# Tuning a minibinder for a bacterial PC4 domain protein

The target is a bacterial transcriptional coactivator p15 (PC4) C-terminal domain-containing protein, possibly just one domain of it: MITARVEILKEVFYPFKENGYTLCFQYCTYCFSNNTQQNGYRFIWRRPDGTLQAARGQARIPSVSVLLELVAKALQEGWGANINELSFEDAEEIETET

The starting binder has 93 residues: GLIDDLGALFVVASFPGKGPAGQIYLFIEIIYDEDELESTDEESVIEAAQEFAEEIRETLLEKGALTRDVYLRLRFRSDDGRKVPFSTTLTPQ

Predicted structure:
Amino acid sequence: MITARVEILKEVFYPFKENGYTLCFQYCTYCFSNNTQQNGYRFIWRRPDGTLQAARGQARIPSVSVLLELVAKALQEGWGANINELSFEDAEEIETET
Amino acid sequence: GLIDDLGALFVVASFPGKGPAGQIYLFIEIIYDEDELESTDEESVIEAAQEFAEEIRETLLEKGALTRDVYLRLRFRSDDGRKVPFSTTLTPQ
């Protein structure tokens, strides 16, 4: 199994006042244990204390509306314009330190 | 909408780099519970993907977020690991 350290480059978010959790959509650099790097996107929950909830690249999204709100924010900020990055197809199998 | 029929929605935003040159790339993987669908054959999932892609396009247009072509890659993955890919270009037109 390849592991990765994740550097967060950009983030948009949707806070939930009921429980203090925040759903984040992040553009990241994944620095893999085999000394390669790849940029990518992830959804990840942030706990009320500010720490990220590790979920191997998966996050339960409560609704399509929340999903598309975050995607729209990212697009409005110009995310995705750089298409020369390496691709990585199995993000859910990457273990991250965050 | 169709997504209401999928039950739990798990989204994995993917890495850039597979779209056609000059397009914004967006990859979304949806992990569905097979018990939430009446049919899980590939043809039915592709039809659902087409409807979902149009819903995404319309919603992003309404929000003013779709101002240039976006290459969308969807991948529907069942709990048992079966995958159905779908790709299209979302155009502002």

At the outset, the binder's first strand and the loop before it form backbone hydrogen bonds with the target's Tyr41, Ala59 and Ile61. The binder's first helix and neighbouring strands cover a largely hydrophobic target helix that presents Val64, Leu67, Leu68, Val71, Ala72 and Leu75.

Every structure and binding effect here is computed, not measured. All mutations are in the binder, and each round is made from, and compared with, the best design so far.

## Round 1

True or false: aspartate in place of Gly22, with phenylalanine in place of Ile28, changes binding very little?

Result: False; predicted binding improves. Ile28, on the second strand, has no steady target contact, whereas Phe28 reaches the target's Phe43 and Leu67. Loop residue Asp22 finds no lasting partner, so the larger hydrophobic ring is the likelier contributor. Both mutations are carried forward.

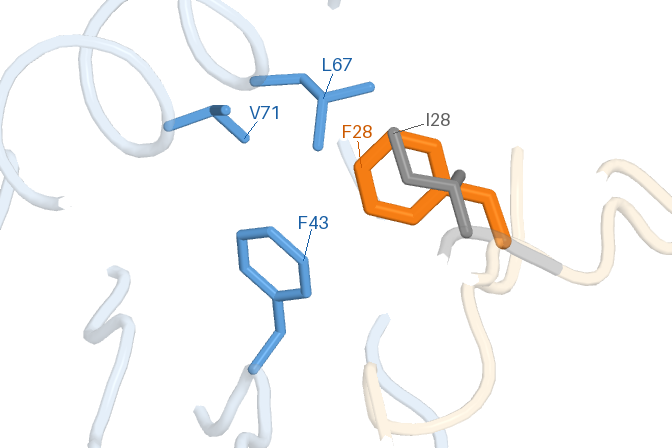
Phenylalanine in place of Ile28 near target Phe43, Leu67 and Val71, with the old side chain gray, the new one orange and target residues blue. Dashes in these pictures mark polar contacts in a single prediction; only those that persist from model to model count as bonds in the text.

## Round 2

Does alanine in place of Ser14, with asparagine in place of Leu60, strengthen binding?

Result: No, modelled binding gets weaker. On the first strand, position 14 loses its packing and backbone hydrogen bond with target Tyr41. On the helix, Asn60 hydrogen-bonds to the backbone of target Ala72 but gives up Leu60's contact with target Val71. A polar amide may be poor compensation on such a greasy surface.

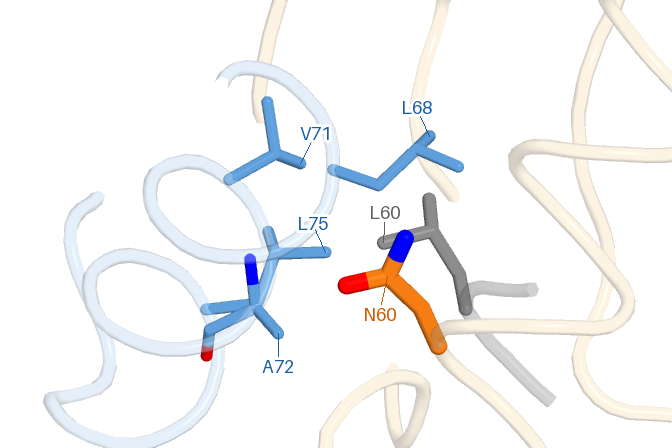
Asparagine in place of Leu60, with target Leu68, Val71, Ala72 and Leu75.

## Round 3

Is binding lower or higher with alanine in place of Gly17 and arginine in place of Lys83?

Result: Neither; the prediction is essentially the same. Ala17 rests against target Leu86, where glycine only grazed nearby residues. Arg83, on the fourth strand, adds a salt bridge to target Glu92. These new contacts bring no clear gain, and neither mutation is kept.

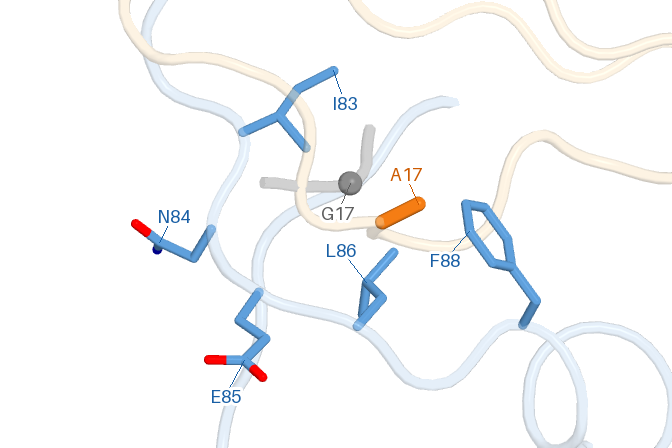
Alanine in place of Gly17, with target Ile83, Asn84, Glu85, Leu86 and Phe88.

## Round 4

What is the binding consequence of tyrosine in place of Pro16 and lysine in place of Leu60?

Result: Greatly reduced predicted binding. The variant cannot be placed reliably on the target, so its contacts are unknown. Pro16 had sat against target Gly40, and Leu60 against target Val71, Ala72 and Leu75. Bulk at the first spot or charge at the second could be responsible.

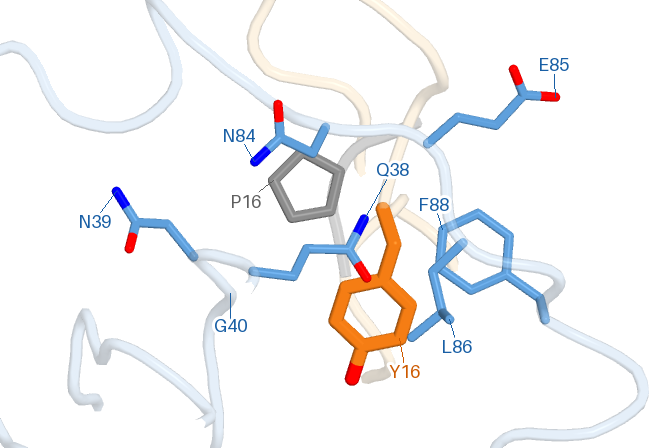
Tyrosine in place of Pro16, laid onto the earlier design's pose, near target Gly40, Leu86 and Phe88.

## Round 5

True or false: asparagine in place of Phe15, with leucine in place of Lys18, leaves binding nearly unchanged?

Result: False; computed binding deteriorates. Phe15 lies against the target's Tyr30, Gly40, Phe88 and Ile94, while the smaller, polar Asn15 only brushes the surface. In the following loop, Leu18 loses lysine's contact with target Glu85. The binder shifts and gains some packing elsewhere, apparently too little to compensate.

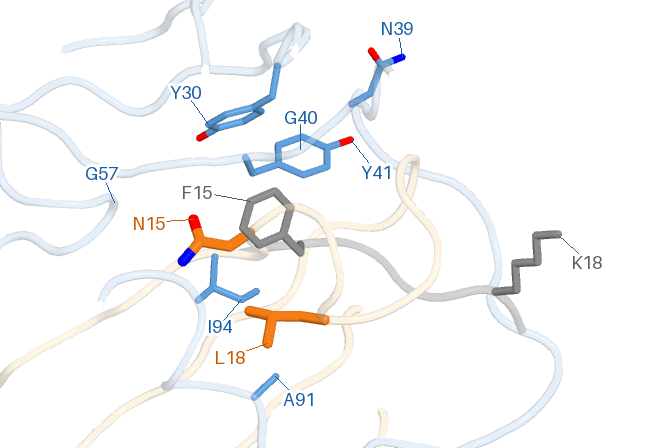
Asparagine in place of Phe15 and leucine in place of Lys18, with target residues including Tyr30, Gly40, Tyr41 and Ile94.

## Round 6

Does binding strengthen with valine in place of Ala13, leucine in place of Phe15 and glycine in place of Pro16?

Result: Yes, it is predicted to strengthen. The binder settles into a new position. Val13 meets target Phe25 and Phe43, replacing alanine's contacts with target Arg42 and Gly57. Leu15 nestles among target Phe25, Tyr41 and Trp79, and takes over from Ser14 in making a backbone hydrogen bond to that tyrosine.

Gly16 touches little, but its flexibility may help the two aliphatic side chains reach this aromatic cluster. All three mutations are kept, with no way to divide the credit.

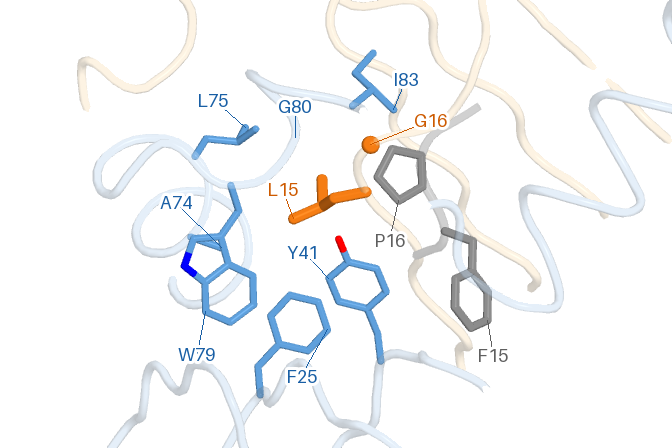
Leucine in place of Phe15 and glycine in place of Pro16, with the old binder laid onto the new pose, near target Phe25, Tyr41 and Trp79.

## Round 7

Is binding lower or higher with alanine in place of Val13, asparagine in place of Leu15 and aspartate in place of Gly16?

Result: Much lower, by prediction. Ala13 still reaches target Phe25 and Phe43, but Asn15 keeps only its packing on target Tyr41, losing the hydrogen bond and the other two rings. Asp16 makes glancing contacts as the binder shifts. Losing leucine's hydrophobic fit is a plausible cause.

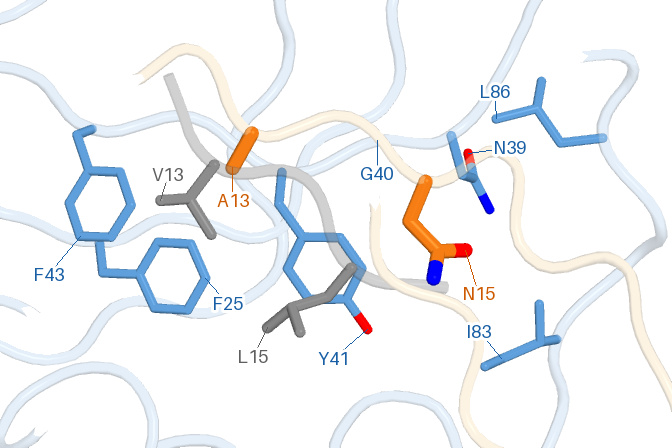
Asparagine in place of Leu15 and alanine in place of Val13, with the old binder laid onto the new pose, near target Phe25, Tyr41 and Phe43.

## Round 8

How would you sum up the effect of asparagine in place of Ala65 and lysine in place of Arg75?

Result: Reduced binding in the model. Loop residue Ala65 fits against target Ala72, Leu75 and Gln76, and asparagine retains only the last. On the third strand, Lys75 keeps arginine's charge but not its salt bridge to target Glu93. Either loss could matter.

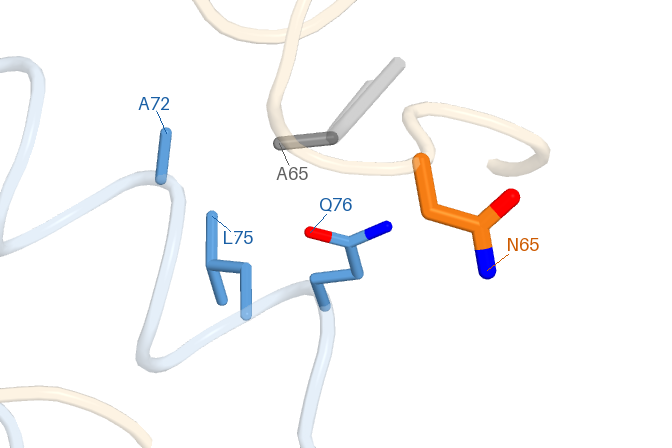
Asparagine in place of Ala65, with target Ala72, Leu75 and Gln76.

## Round 9

True or false: asparagine in place of Ser14, tyrosine in place of Ile56 and alanine in place of Arg75 together make little difference?

Result: False; predicted binding deteriorates sharply. No trustworthy bound arrangement emerges. The original residues had contacted target Tyr41, Leu68 and Glu93, respectively. Alanine cannot form a salt bridge, and tyrosine may crowd the meeting of the two helices, but the cause remains unresolved.

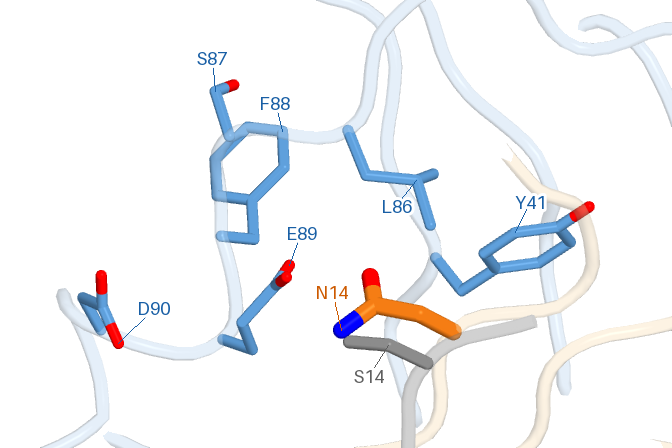
Asparagine in place of Ser14, with target Tyr41 and Leu86 through Asp90.

## Round 10

Does binding strengthen with asparagine in place of Leu15, serine in place of Glu55 and glutamine in place of Leu60?

Result: No, it is expected to be far weaker. The binder's placement is too uncertain to read contacts from. Glu55 had only skimmed the target helix, so the likelier problem is turning both leucines polar: one served the target's aromatic cluster, the other its Ala72 and Leu75.

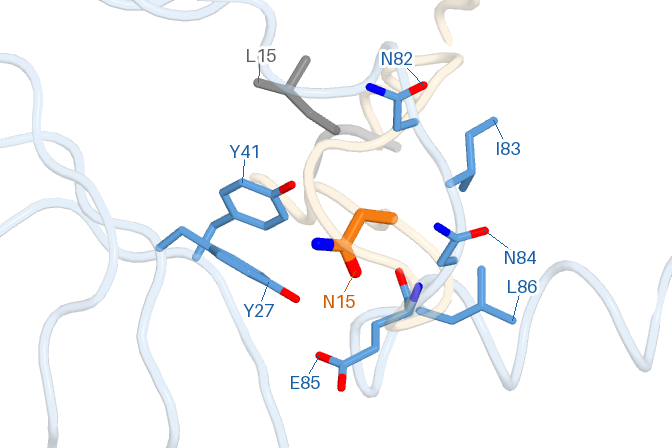
Asparagine in place of Leu15, laid onto the earlier design's pose, near target Tyr27, Tyr41 and Ile83.

## Round 11

Is binding lower or higher with tyrosine in place of Asp4 and phenylalanine in place of Ala65?

Result: Far lower, as computed. Position 4, in the opening loop, has no steady target contact either way. Phe65 loses alanine's contact with target Leu75, the binder moves, and its Lys63 loses a backbone hydrogen bond to target Gln76. Together with round 8, this suggests that position 65 has little spare room.

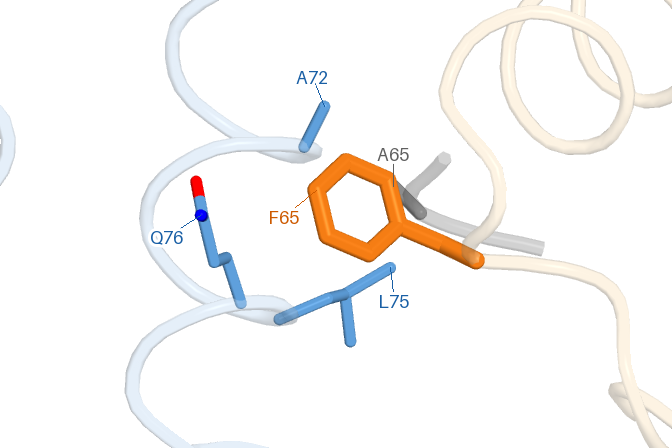
Phenylalanine in place of Ala65, with target Ala72, Leu75 and Gln76.

## Round 12

What happens to binding with tyrosine in place of Phe10 and lysine in place of Glu55?

Result: Predicted binding is essentially unaltered. Tyr10 lies against target Gln58 and Arg60 just as phenylalanine does, so the shared ring seems sufficient. Lys55 leans on target Val64, which glutamate only grazed, without clear benefit. Neither mutation is kept.

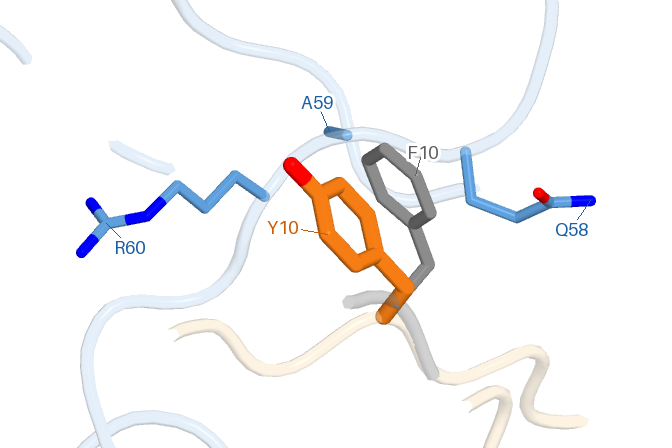
Tyrosine in place of Phe10, with target Gln58, Ala59 and Arg60.

## Round 13

True or false: asparagine in place of Val12, with proline in place of Gly17, hardly changes binding?

Result: False; modelled binding improves. Val12 simply rests on target Gln58, whereas Asn12 hydrogen-bonds to it, matching one amide with another. Pro17 makes only light contacts but may stiffen the end of the strand. The binder's Leu9 also gains packing on target Ile61 and Ser63, and its Val13 on target Val71. Both mutations are carried forward.

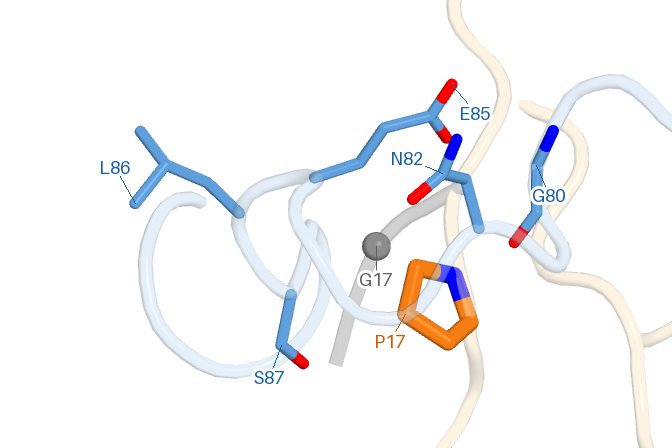
Proline in place of Gly17, with the old binder laid onto the new pose, near target Gly80, Asn82, Glu85, Leu86 and Ser87.

## Round 14

Does aspartate in place of Pro17, with phenylalanine in place of Leu26, strengthen binding?

Result: No, predicted binding gets much weaker. Phe26, on the second strand, keeps leucine's contact with target Val71, and Asp17, like proline, only brushes the target. These contacts do not explain the drop. Farther away, the binder's Leu9 and Phe10 lose some packing, hinting at a disturbed first strand.

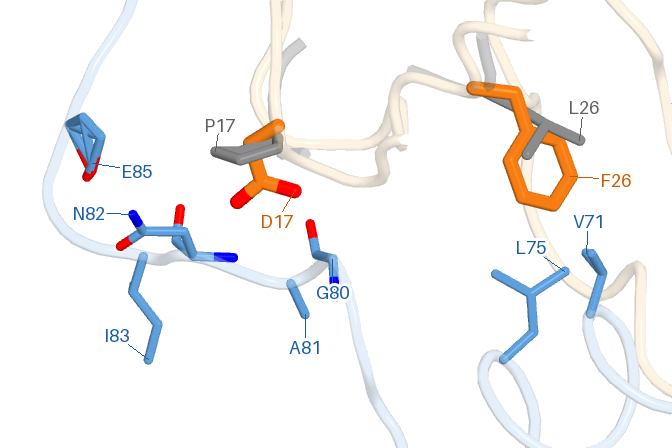
Aspartate in place of Pro17 and phenylalanine in place of Leu26, with target residues including Val71, Leu75 and Ile83.

## Round 15

Is binding lower or higher with threonine in place of Asp4, glutamine in place of Asn12 and leucine in place of Val13?

Result: Lower, according to the prediction. Position 4 contributes little contact before or after. Gln12 loses the hydrogen bond to target Gln58, while Leu13 keeps target Phe25 and Phe43 but loses target Val71. The binder's Leu9 also sheds packing. Both strand mutations preserve chemistry but add a carbon, so length may matter here.

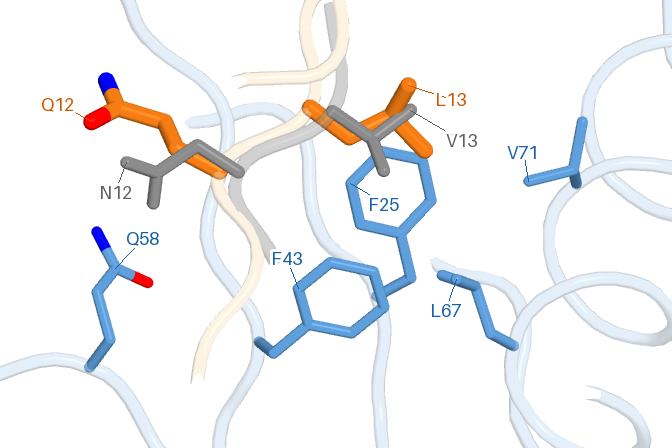
Leucine in place of Val13 and glutamine in place of Asn12, with target Phe25, Phe43, Gln58, Leu67 and Val71.

## Round 16

How does binding respond to leucine in place of Ile3 and lysine in place of Ala21?

Result: Computed binding is about the same. Leu3 makes fuller contact with target Val64 than isoleucine does, and position 21 has no steady partner either way. Both loop positions appear peripheral, and neither mutation is kept.

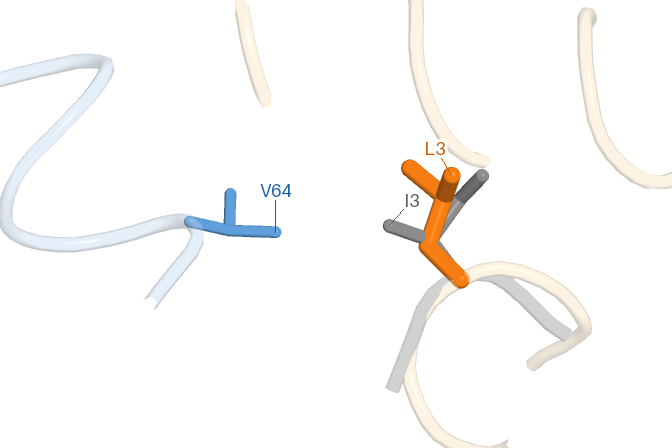
Leucine in place of Ile3, with target Val64.

## Round 17

True or false: glutamate in place of Leu9, with asparagine in place of Gly16, has little effect on binding?

Result: False; predicted binding deteriorates. Leu9 packs against target Ile61, Ser63 and Val64 and pairs its backbone with that isoleucine. Glu9 trades all this for contact with target Arg60, probably a poor exchange despite their opposite charges. Asn16, like glycine, touches little, though the binder's Val13 and Leu15 each lose a contact.

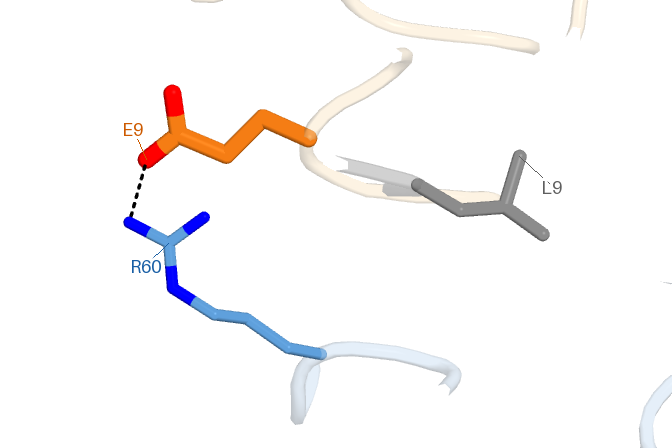
Glutamate in place of Leu9, with the old binder laid onto the new pose, beside target Arg60.

## Round 18

Does binding strengthen with glutamate in place of Leu9, aspartate in place of Asn12 and asparagine in place of Leu15?

Result: No, it is predicted to weaken greatly. Glu9 has no steady partner, and Asn15 gives up leucine's packing on target Phe25, Tyr41, Leu75 and Trp79. As the binder shifts, Asp12 hydrogen-bonds to the backbone of target Phe43 instead of to target Gln58. That bond seems unable to replace two hydrophobic anchors.

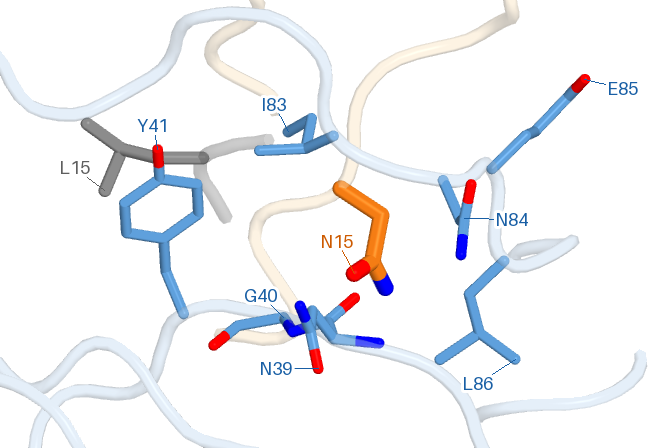
Asparagine in place of Leu15, with the old binder laid onto the new pose, near target Tyr41, Ile83 and Leu86.

## The final design

The best design overall comes from round 13 and combines the mutations of rounds 1, 6 and 13. Its interface is modelled confidently, and it is predicted to bind far better than the starting binder.

Its sequence is: GLIDDLGALFVNVSLGPKGPADQIYLFFEIIYDEDELESTDEESVIEAAQEFAEEIRETLLEKGALTRDVYLRLRFRSDDGRKVPFSTTLTPQ

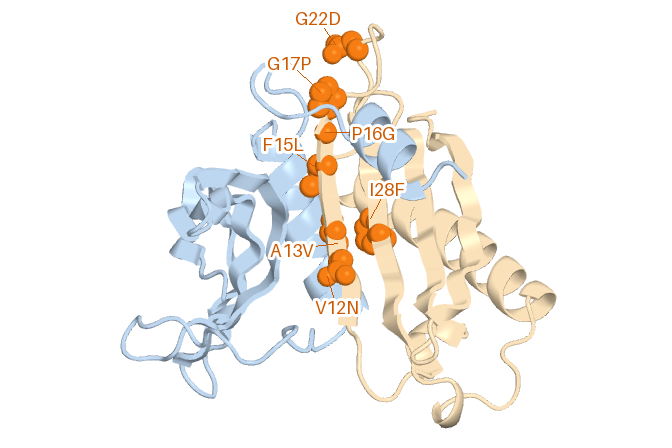
The final complex, with the target pale blue, the binder pale orange and side chains that differ from the start as orange spheres.

## What this target wants from a binder

Because mutations came in groups, preferences at single positions are inferences. The predictions favor a first strand that holds the target's Ile61 and Tyr41 through backbone hydrogen bonds and offers well-sized hydrophobic side chains. Binder Leu9 and Val11 cover target Ile61, while binder Val13 and Leu15 fill the cluster of target Phe25, Phe43, Tyr41 and Trp79. Alongside them, the models favor an aromatic ring at binder position 10, asparagine at 12 to meet target Gln58, and glycine then proline at 16 and 17.

Against the target helix, the predictions favor hydrophobic Leu26, Phe28, Phe52, Ile56 and Leu60 on the binder, plus a small Ala65. Charge fits around this core: binder Lys63 pairs with target Glu69, binder Lys18 with target Glu89, and binder Arg73 and Arg75 with target Glu92.

The changes to avoid are polar or charged side chains at binder positions 9, 15 and 60, and larger ones at 65. Every variant carrying one of these is predicted to bind more weakly.